Scientist: The target is a CGNR zinc finger domain-containing protein from Streptomyces, with this sequence: MHAVRDHAEAVLHALLYGTEPAEPHLRALTEAQPAAPAVRELIWDGTAVTAAIHRSGPLGVRLAARLAEAAADLLTDPAIGRLKRCEADDCVRLFLPAHPRRRWCSAGRCGKRMRGPPLPAP

The starting design is a 70-residue minibinder: MIEDFEDLTEDDFATLFSRLFGSGHASHAAEEFRRFRRKANDGDAEEVTRKFLRYLLLYFIPLFDDDDFD

A model of the two together, with the target as the first chain:
Amino acid sequence: MHAVRDHAEAVLHALLYGTEPAEPHLRALTEAQPAAPAVRELIWDGTAVTAAIHRSGPLGVRLAARLAEAAADLLTDPAIGRLKRCEADDCVRLFLPAHPRRRWCSAGRCGKRMRGPPLPAP
Amino acid sequence: MIEDFEDLTEDDFATLFSRLFGSGHASHAAEEFRRFRRKANDGDAEEVTRKFLRYLLLYFIPLFDDDDFD
Repeated sequence: MHAVRDHAEAVLHALLYGTEPAEPHLRALTEAQPAAPAVRELIWDGTAVTAAIHRSGPLGVRLAARLAEAAADLLTDPAIGRLKRCEADDCVRLFLPAHPRRRWCSAGRCGKRMRGPPLPAP
Repeated sequence: MIEDFEDLTEDDFATLFSRLFGSGHASHAAEEFRRFRRKANDGDAEEVTRKFLRYLLLYFIPLFDDDDFD
């Protein structure tokens, strides 16, 4: 499996343009996760039961599983229907706007450019 | 406890990024990884890593021509 990223991109692209994501991409994102699942390792620390997250396998496999989990979280976010591309010039970011009319991905970097200059005082 | 991201050099990250995202944006991603590593050292590495991976998905999947896929 070459890239969980390729599958995530195909689904995000479909959602951005309002088309149906192809099922093989969704399946691949699903199937990448069990290759290195998060296991809660329970430990007594002397006073309480605590948990640590453990994943087994090579680094690349663990990262791909984590990336697939992050993609699943993003794609099922209730706000995913508001997915937009940032409207700032030369910005390629996608983002989930908190407000439907928001046109930029971040207030600090892109928001200043999108607000325009203040109107002159009368 | 996802220490494997926090232990990567920028060069090691760029190599890993190329395997996951393609090579076209590796330098830019390495700059963002430096910022991520500082935050992961200061906080909950698992949550910071999850936020960084979400950021990679949104920031490095451009709207137009992505002919840099393998």

How does it sit on the target?

Colleague: Every structure and binding effect discussed here is computed rather than measured. The binder's F5, along with L16 and L20 in helix 1, rests against target L63, while F21 meets target R5 and L67. Along binder helix 3, L53, L57 and L58 cover a largely nonpolar surface that includes target L67, A70, A71, L74 and L94, and R54 forms a salt bridge with target D77. Binder I61, at the end of that helix, touches target E9, and the tail runs on past target V92 and E9.

Scientist: What does the binder swap L58W do?

Colleague: It scores below the starting design, our baseline. L58 lies against target L74 and L94 and shares a backbone hydrogen bond with the latter. With tryptophan the binder cannot be placed reliably, so it is only an inference that the large ring is too bulky here.

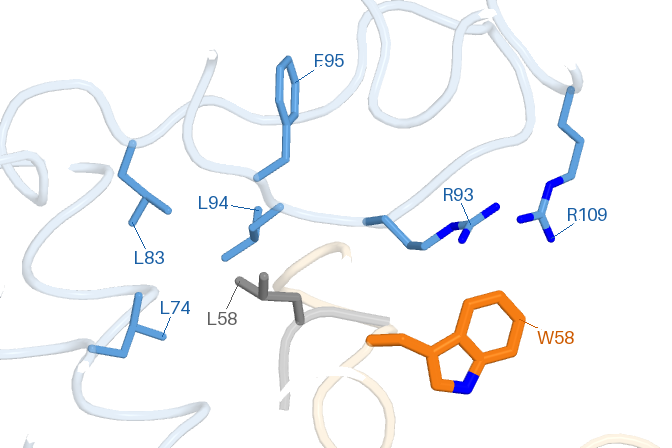
L58W near target L74, L94 and F95, with the old side chain gray, the new one orange and target residues blue. Dashes in these pictures mark polar contacts in a single prediction; the text counts only contacts that most of the models share.

Scientist: And F64N, in the binder's tail?

Colleague: Predicted affinity is about unchanged, so the baseline stays. Phenylalanine only grazes target R85, and asparagine finds no lasting partner, which suggests the ring contributes little. Binder Y59 also loses its hydrogen bond to target R93, at no evident cost.

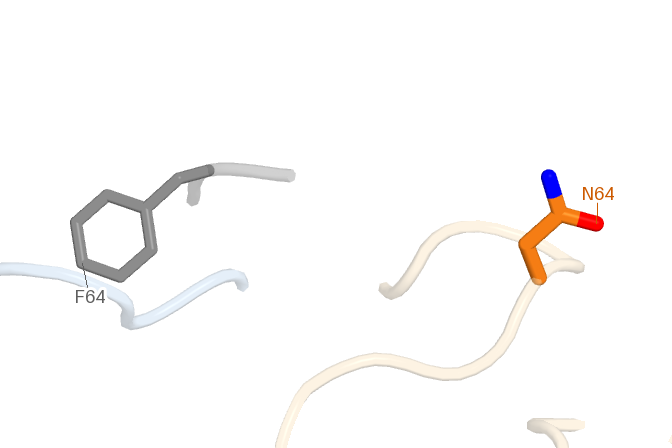
F64N, with the old binder overlaid on the new pose and no target residue near enough to draw.

Scientist: What about L57G in helix 3?

Colleague: That design scores far below the baseline. Leucine spans target L67, A70, A71 and L74, whereas the glycine design has no dependable pose. Removing the side chain probably leaves that patch uncovered, and glycine's flexibility may also loosen the helix.

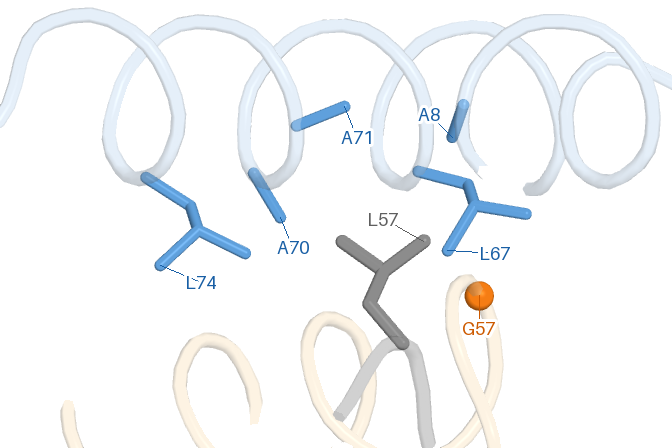
L57G, overlaid on the earlier pose, beside target L67, A70, A71 and L74.

Scientist: How does L57E fare at the same position?

Colleague: Predicted affinity is again much lower, and no trustworthy pose emerges. Glutamate suits a helix better than glycine does, but it would put a charge where leucine meets nonpolar side chains. Stripping water from that charge is probably too costly.

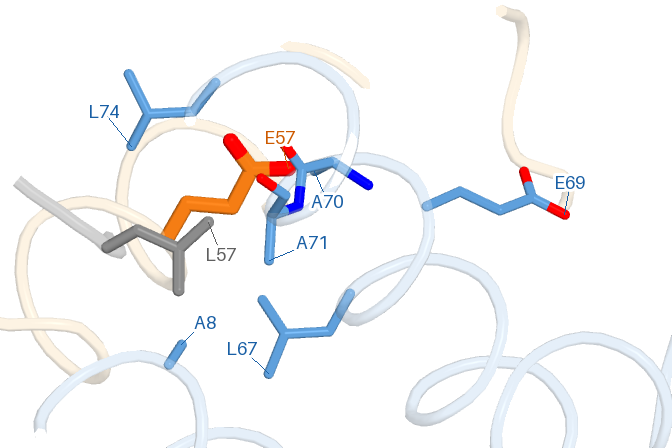
L57E, overlaid on the earlier pose, with target L67, A70, A71 and L74.

Scientist: And one residue along, L58E?

Colleague: It falls far below the baseline. The model cannot settle on a placement, so the new contacts are unknown. A carboxylate is presumably a poor substitute for leucine against the hydrocarbon of target L74 and L94.

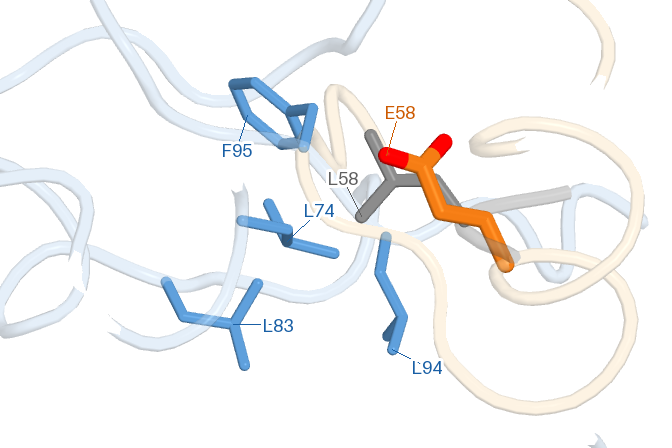
L58E, overlaid on the earlier pose, near target L74, L83, L94 and F95.

Scientist: What happens with F64R?

Colleague: This design scores above the baseline and replaces it. Where phenylalanine hardly reaches the target, arginine lies along target R5 and E9 and forms a salt bridge with E9. That pairing seems to outweigh the nearby positive charge of R5. Binder I61 also gains a backbone hydrogen bond to target R5 and contact with target L12.

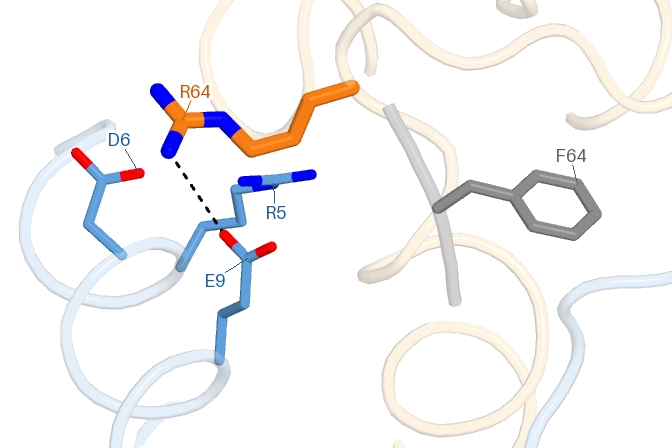
F64R beside target R5, D6 and E9, with the old binder overlaid on the new pose.

Scientist: How about R19Q/L57F/L58A/D68P together?

Colleague: Predicted affinity is far lower. Binder R19 and D68 only brush the target, while L57 and L58 sit firmly against it. Crowding at 57 and a gap at 58 are plausible causes, but there is no reliable new pose and no swap is isolated.

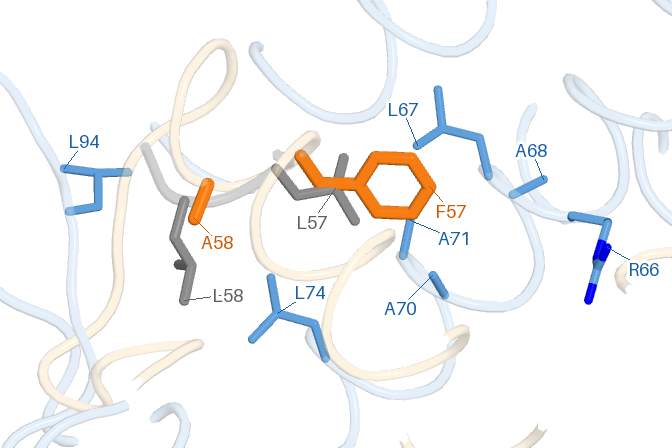
L57F and L58A, overlaid on the earlier pose, near target L67, A70, L74 and L94.

Scientist: What does R54L do in helix 3?

Colleague: It scores below the baseline. Leucine keeps the contact with target L74 and adds target A70, but gives up the salt bridge to target D77. Binder I61 also loses its packing against target R5. This acidic edge of the nonpolar patch appears to prefer a positive partner.

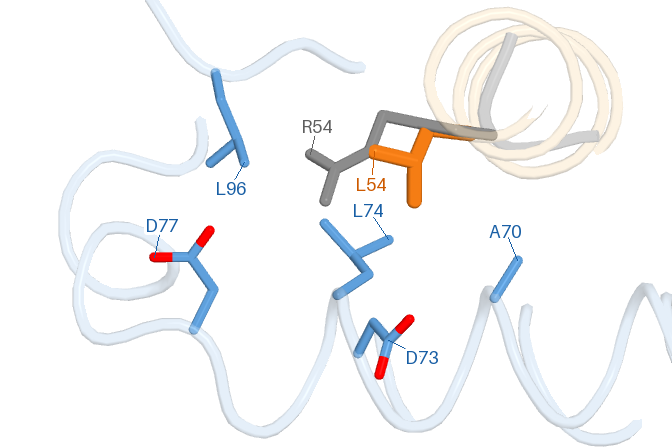
R54L with target A70, D73, L74 and D77.

Scientist: And F5K/L8I/A45S/L58P?

Colleague: The design lands far below the baseline, with no clear placement. In the baseline, F5 rests on target L63, L8 skims target L59, and A45 has no steady partner. Proline at 58 could distort the helix and disrupt the backbone bond to target L94, while lysine at 5 brings charge to a nonpolar contact. Their effects cannot be separated.

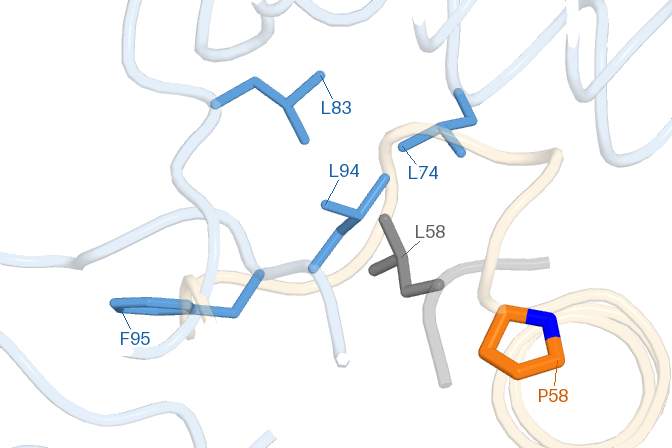
L58P, overlaid on the earlier pose, beside target L74, L94 and F95.

Scientist: What comes of F21W/E46V/L57E/F69W?

Colleague: Much lower predicted affinity, and an uncertain pose. L57E is very damaging alone and may be explanation enough. The design also removes binder E46's salt bridge to target R66 and enlarges both F21, which meets target R5 and L67, and F69, which just reaches target R109.

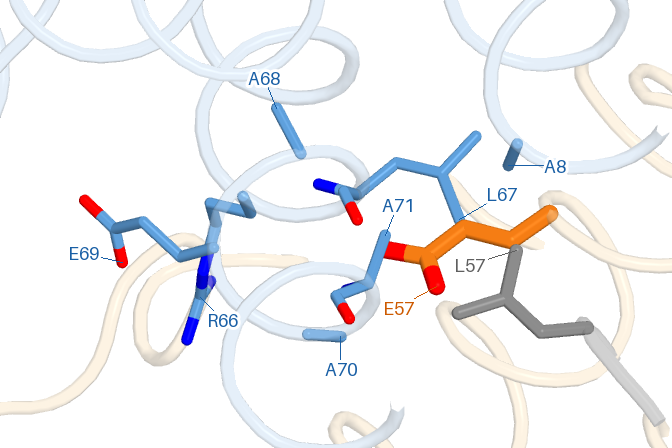
L57E, overlaid on the earlier pose, among target R66, L67, A70 and A71.

Scientist: How does F21H/L58A/I61G/L63Q compare?

Colleague: It scores far below the baseline. Each swap shrinks a nonpolar contact or makes it polar: F21 against target L67, L58 against target L74 and L94, I61 against target A8 and L12, and binder L63 against target V92. No convincing pose remains, perhaps because so much packing goes at once.

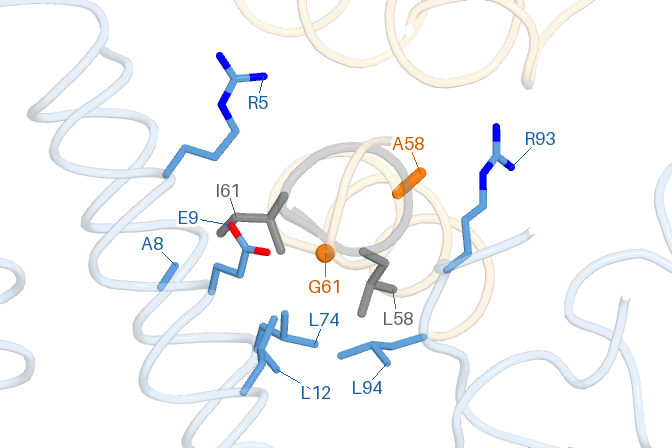
I61G and L58A with target R5, A8, E9, L12, L74 and L94.

Scientist: What about R64M?

Colleague: Predicted affinity is lower. Methionine is long but uncharged, so it loses the salt bridge and only brushes target R5 and E9. Contacts shift elsewhere too: binder E6 gains a salt bridge to target R66, while F21 leaves target L67 and L57 leaves target L74. Taken with phenylalanine and asparagine, this suggests that positive charge is what helps at 64.

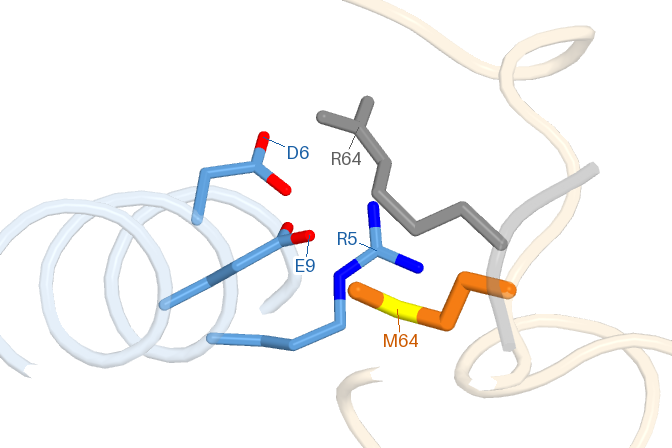
R64M beside target R5, D6 and E9.

Scientist: And E3H/L57M/L58V/F69L?

Colleague: That one scores below the baseline. Methionine at 57 keeps target L67, A70 and A71 but misses L74. Valine at 58 still touches target L74 and L94, without the backbone hydrogen bond. Binder positions 3 and 69 make little or no contact either way, so the leucine swaps are the likelier cause, hinting that shape matters as well as hydrophobicity.

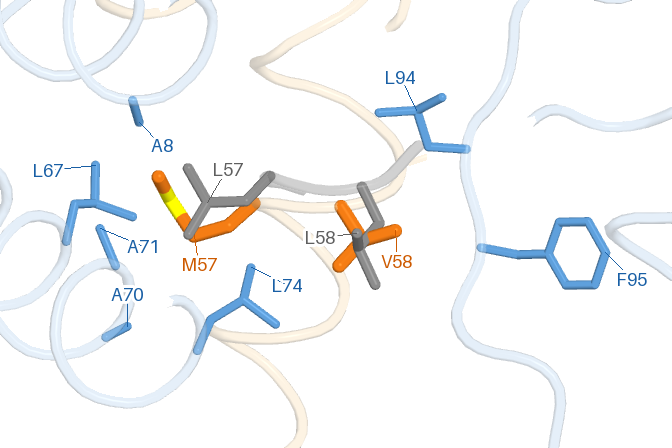
L57M and L58V with target L67, A70, A71, L74 and L94.

Scientist: In helix 1, what does L16A do?

Colleague: Predicted affinity is higher, and the swap joins F64R in the baseline. Alanine touches target L59 and L63, just as leucine does. Binder F21 gains a backbone hydrogen bond to target R5 and R54 a salt bridge to target D73, though I61 loses target L12. The smaller side chain may let the helices settle more comfortably.

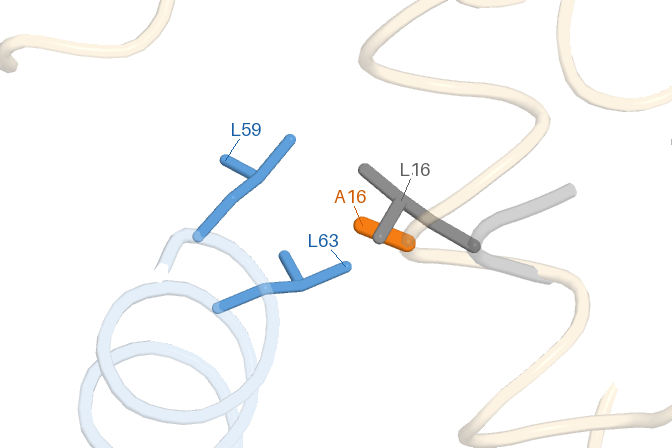
L16A beside target L59 and L63.

Scientist: And D70Q, at the binder's C terminus?

Colleague: It scores level with the baseline and is not kept. Aspartate forms salt bridges with target R109 and R113. Glutamine instead hydrogen bonds to the backbone of target D90 and has a backbone hydrogen bond to target R109. The trade may simply be even at this loop end.

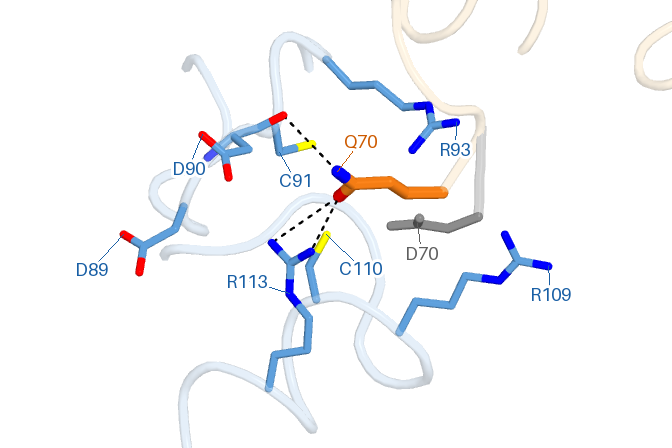
D70Q with target D90, R109 and R113.

Scientist: What happens with A16L/F21Y/L63Y/R64E?

Colleague: Predicted affinity is far lower, and the binder shifts position. The restored L16 meets target M1 instead of L59 and L63, Y21 keeps target R5 but loses L67, and binder Y63 and E64 hold no steady contacts. Glutamate could repel target E9, arginine's former partner, but the other swaps may share the blame.

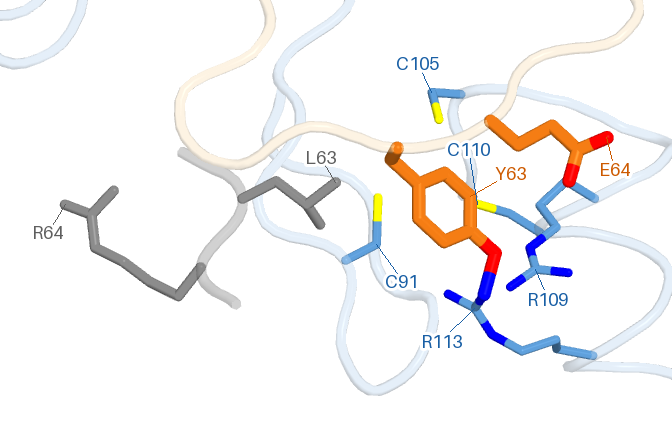
L63Y and R64E with target C105, R109 and R113, the old binder overlaid on the new pose.

Scientist: How does I61V fare?

Colleague: It scores above the baseline and is carried forward. Valine, one carbon smaller, retains the backbone hydrogen bond to target R5 and the contact with target E9, while packing against target R5 and A8 drops away. Those contacts do not explain the gain.

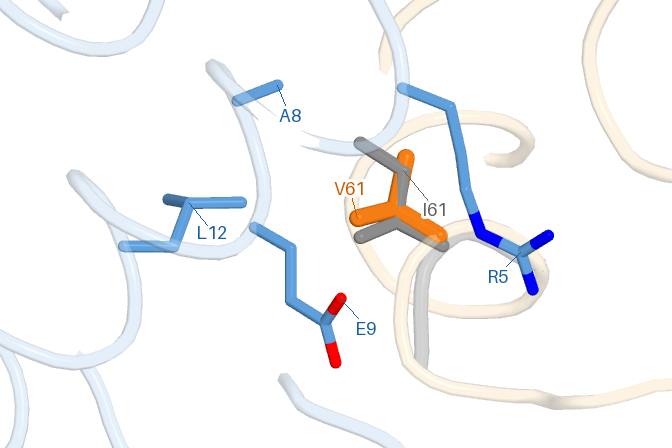
I61V beside target R5, A8, E9 and L12.

Scientist: What about Y59T?

Colleague: Predicted affinity hardly moves, so the baseline keeps tyrosine. Threonine still lies against target R93 but loses the packing and hydrogen bond with target C105, and binder R64 loses a salt bridge to target D6. The aromatic ring appears dispensable.

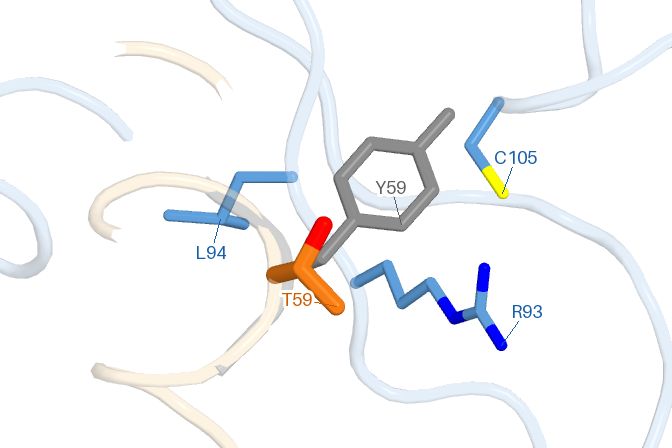
Y59T with target R93, L94 and C105.

Scientist: And L8M/R19Q/L20I/Y59T?

Colleague: This design scores above the baseline, and all four swaps stay. Q19 hydrogen bonds to the backbone of target G60, which arginine only grazes. I20 keeps target L63 and A64, trades G60 for L67, and adds a backbone hydrogen bond to target H2. M8 loosens its contact with target L59, T59 keeps target R93, and binder D4 gains a salt bridge to target R66. Y59T is neutral alone, so the helix 1 swaps are plausible contributors, though neither is isolated.

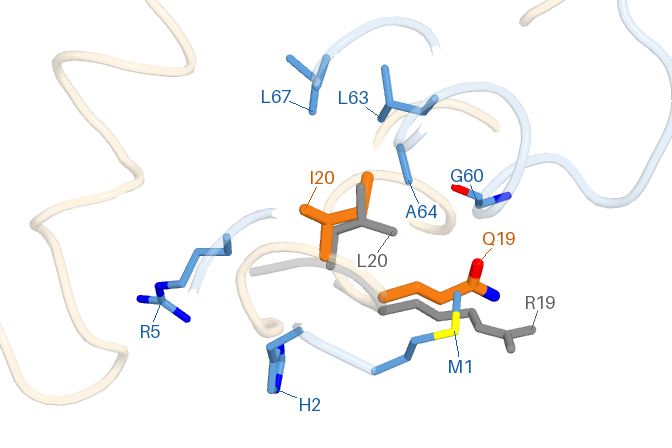
L20I and R19Q with target H2, G60, L63, A64 and L67.

Scientist: Which design is best overall?

Colleague: That last one, which carries L8M/L16A/R19Q/L20I/Y59T/I61V/F64R. It scores far above the start, and its interface is predicted with confidence. Its sequence is: MIEDFEDMTEDDFATAFSQIFGSGHASHAAEEFRRFRRKANDGDAEEVTRKFLRYLLLTFVPLRDDDDFD

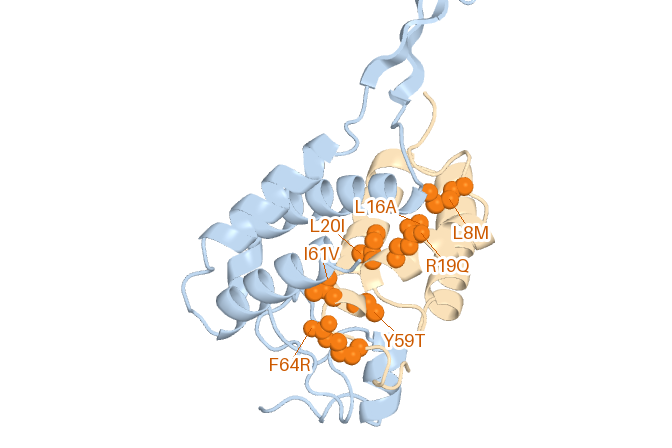
The whole final complex, with the target pale blue, the binder pale orange and side chains that differ from the start as orange spheres.

Scientist: So what does this target want from a binder?

Colleague: The predictions favor a nonpolar center with leucine at binder positions 57 and 58. The first covers target L67, A70, A71 and L74, and the second meets target L74 and L94 while bonding to L94's backbone. Binder F5, I20 and F21 extend that surface over target L63 and L67, although no single swap tests them. Smaller nonpolar side chains are favored at two binder sites, alanine at 16 and valine at 61.

Around that center, predicted affinity is higher with arginines facing the target's acids: binder R54 toward target D73 and D77, and binder R64 toward target D6 and E9. Binder positions 59 and 70 look more forgiving, accepting threonine and glutamine respectively.

The predictions argue against glycine or glutamate at 57, glutamate or tryptophan at 58, and trading either arginine for a nonpolar residue. Even conservative swaps of the central leucines deserve caution, since every design that alters either one scores below its baseline.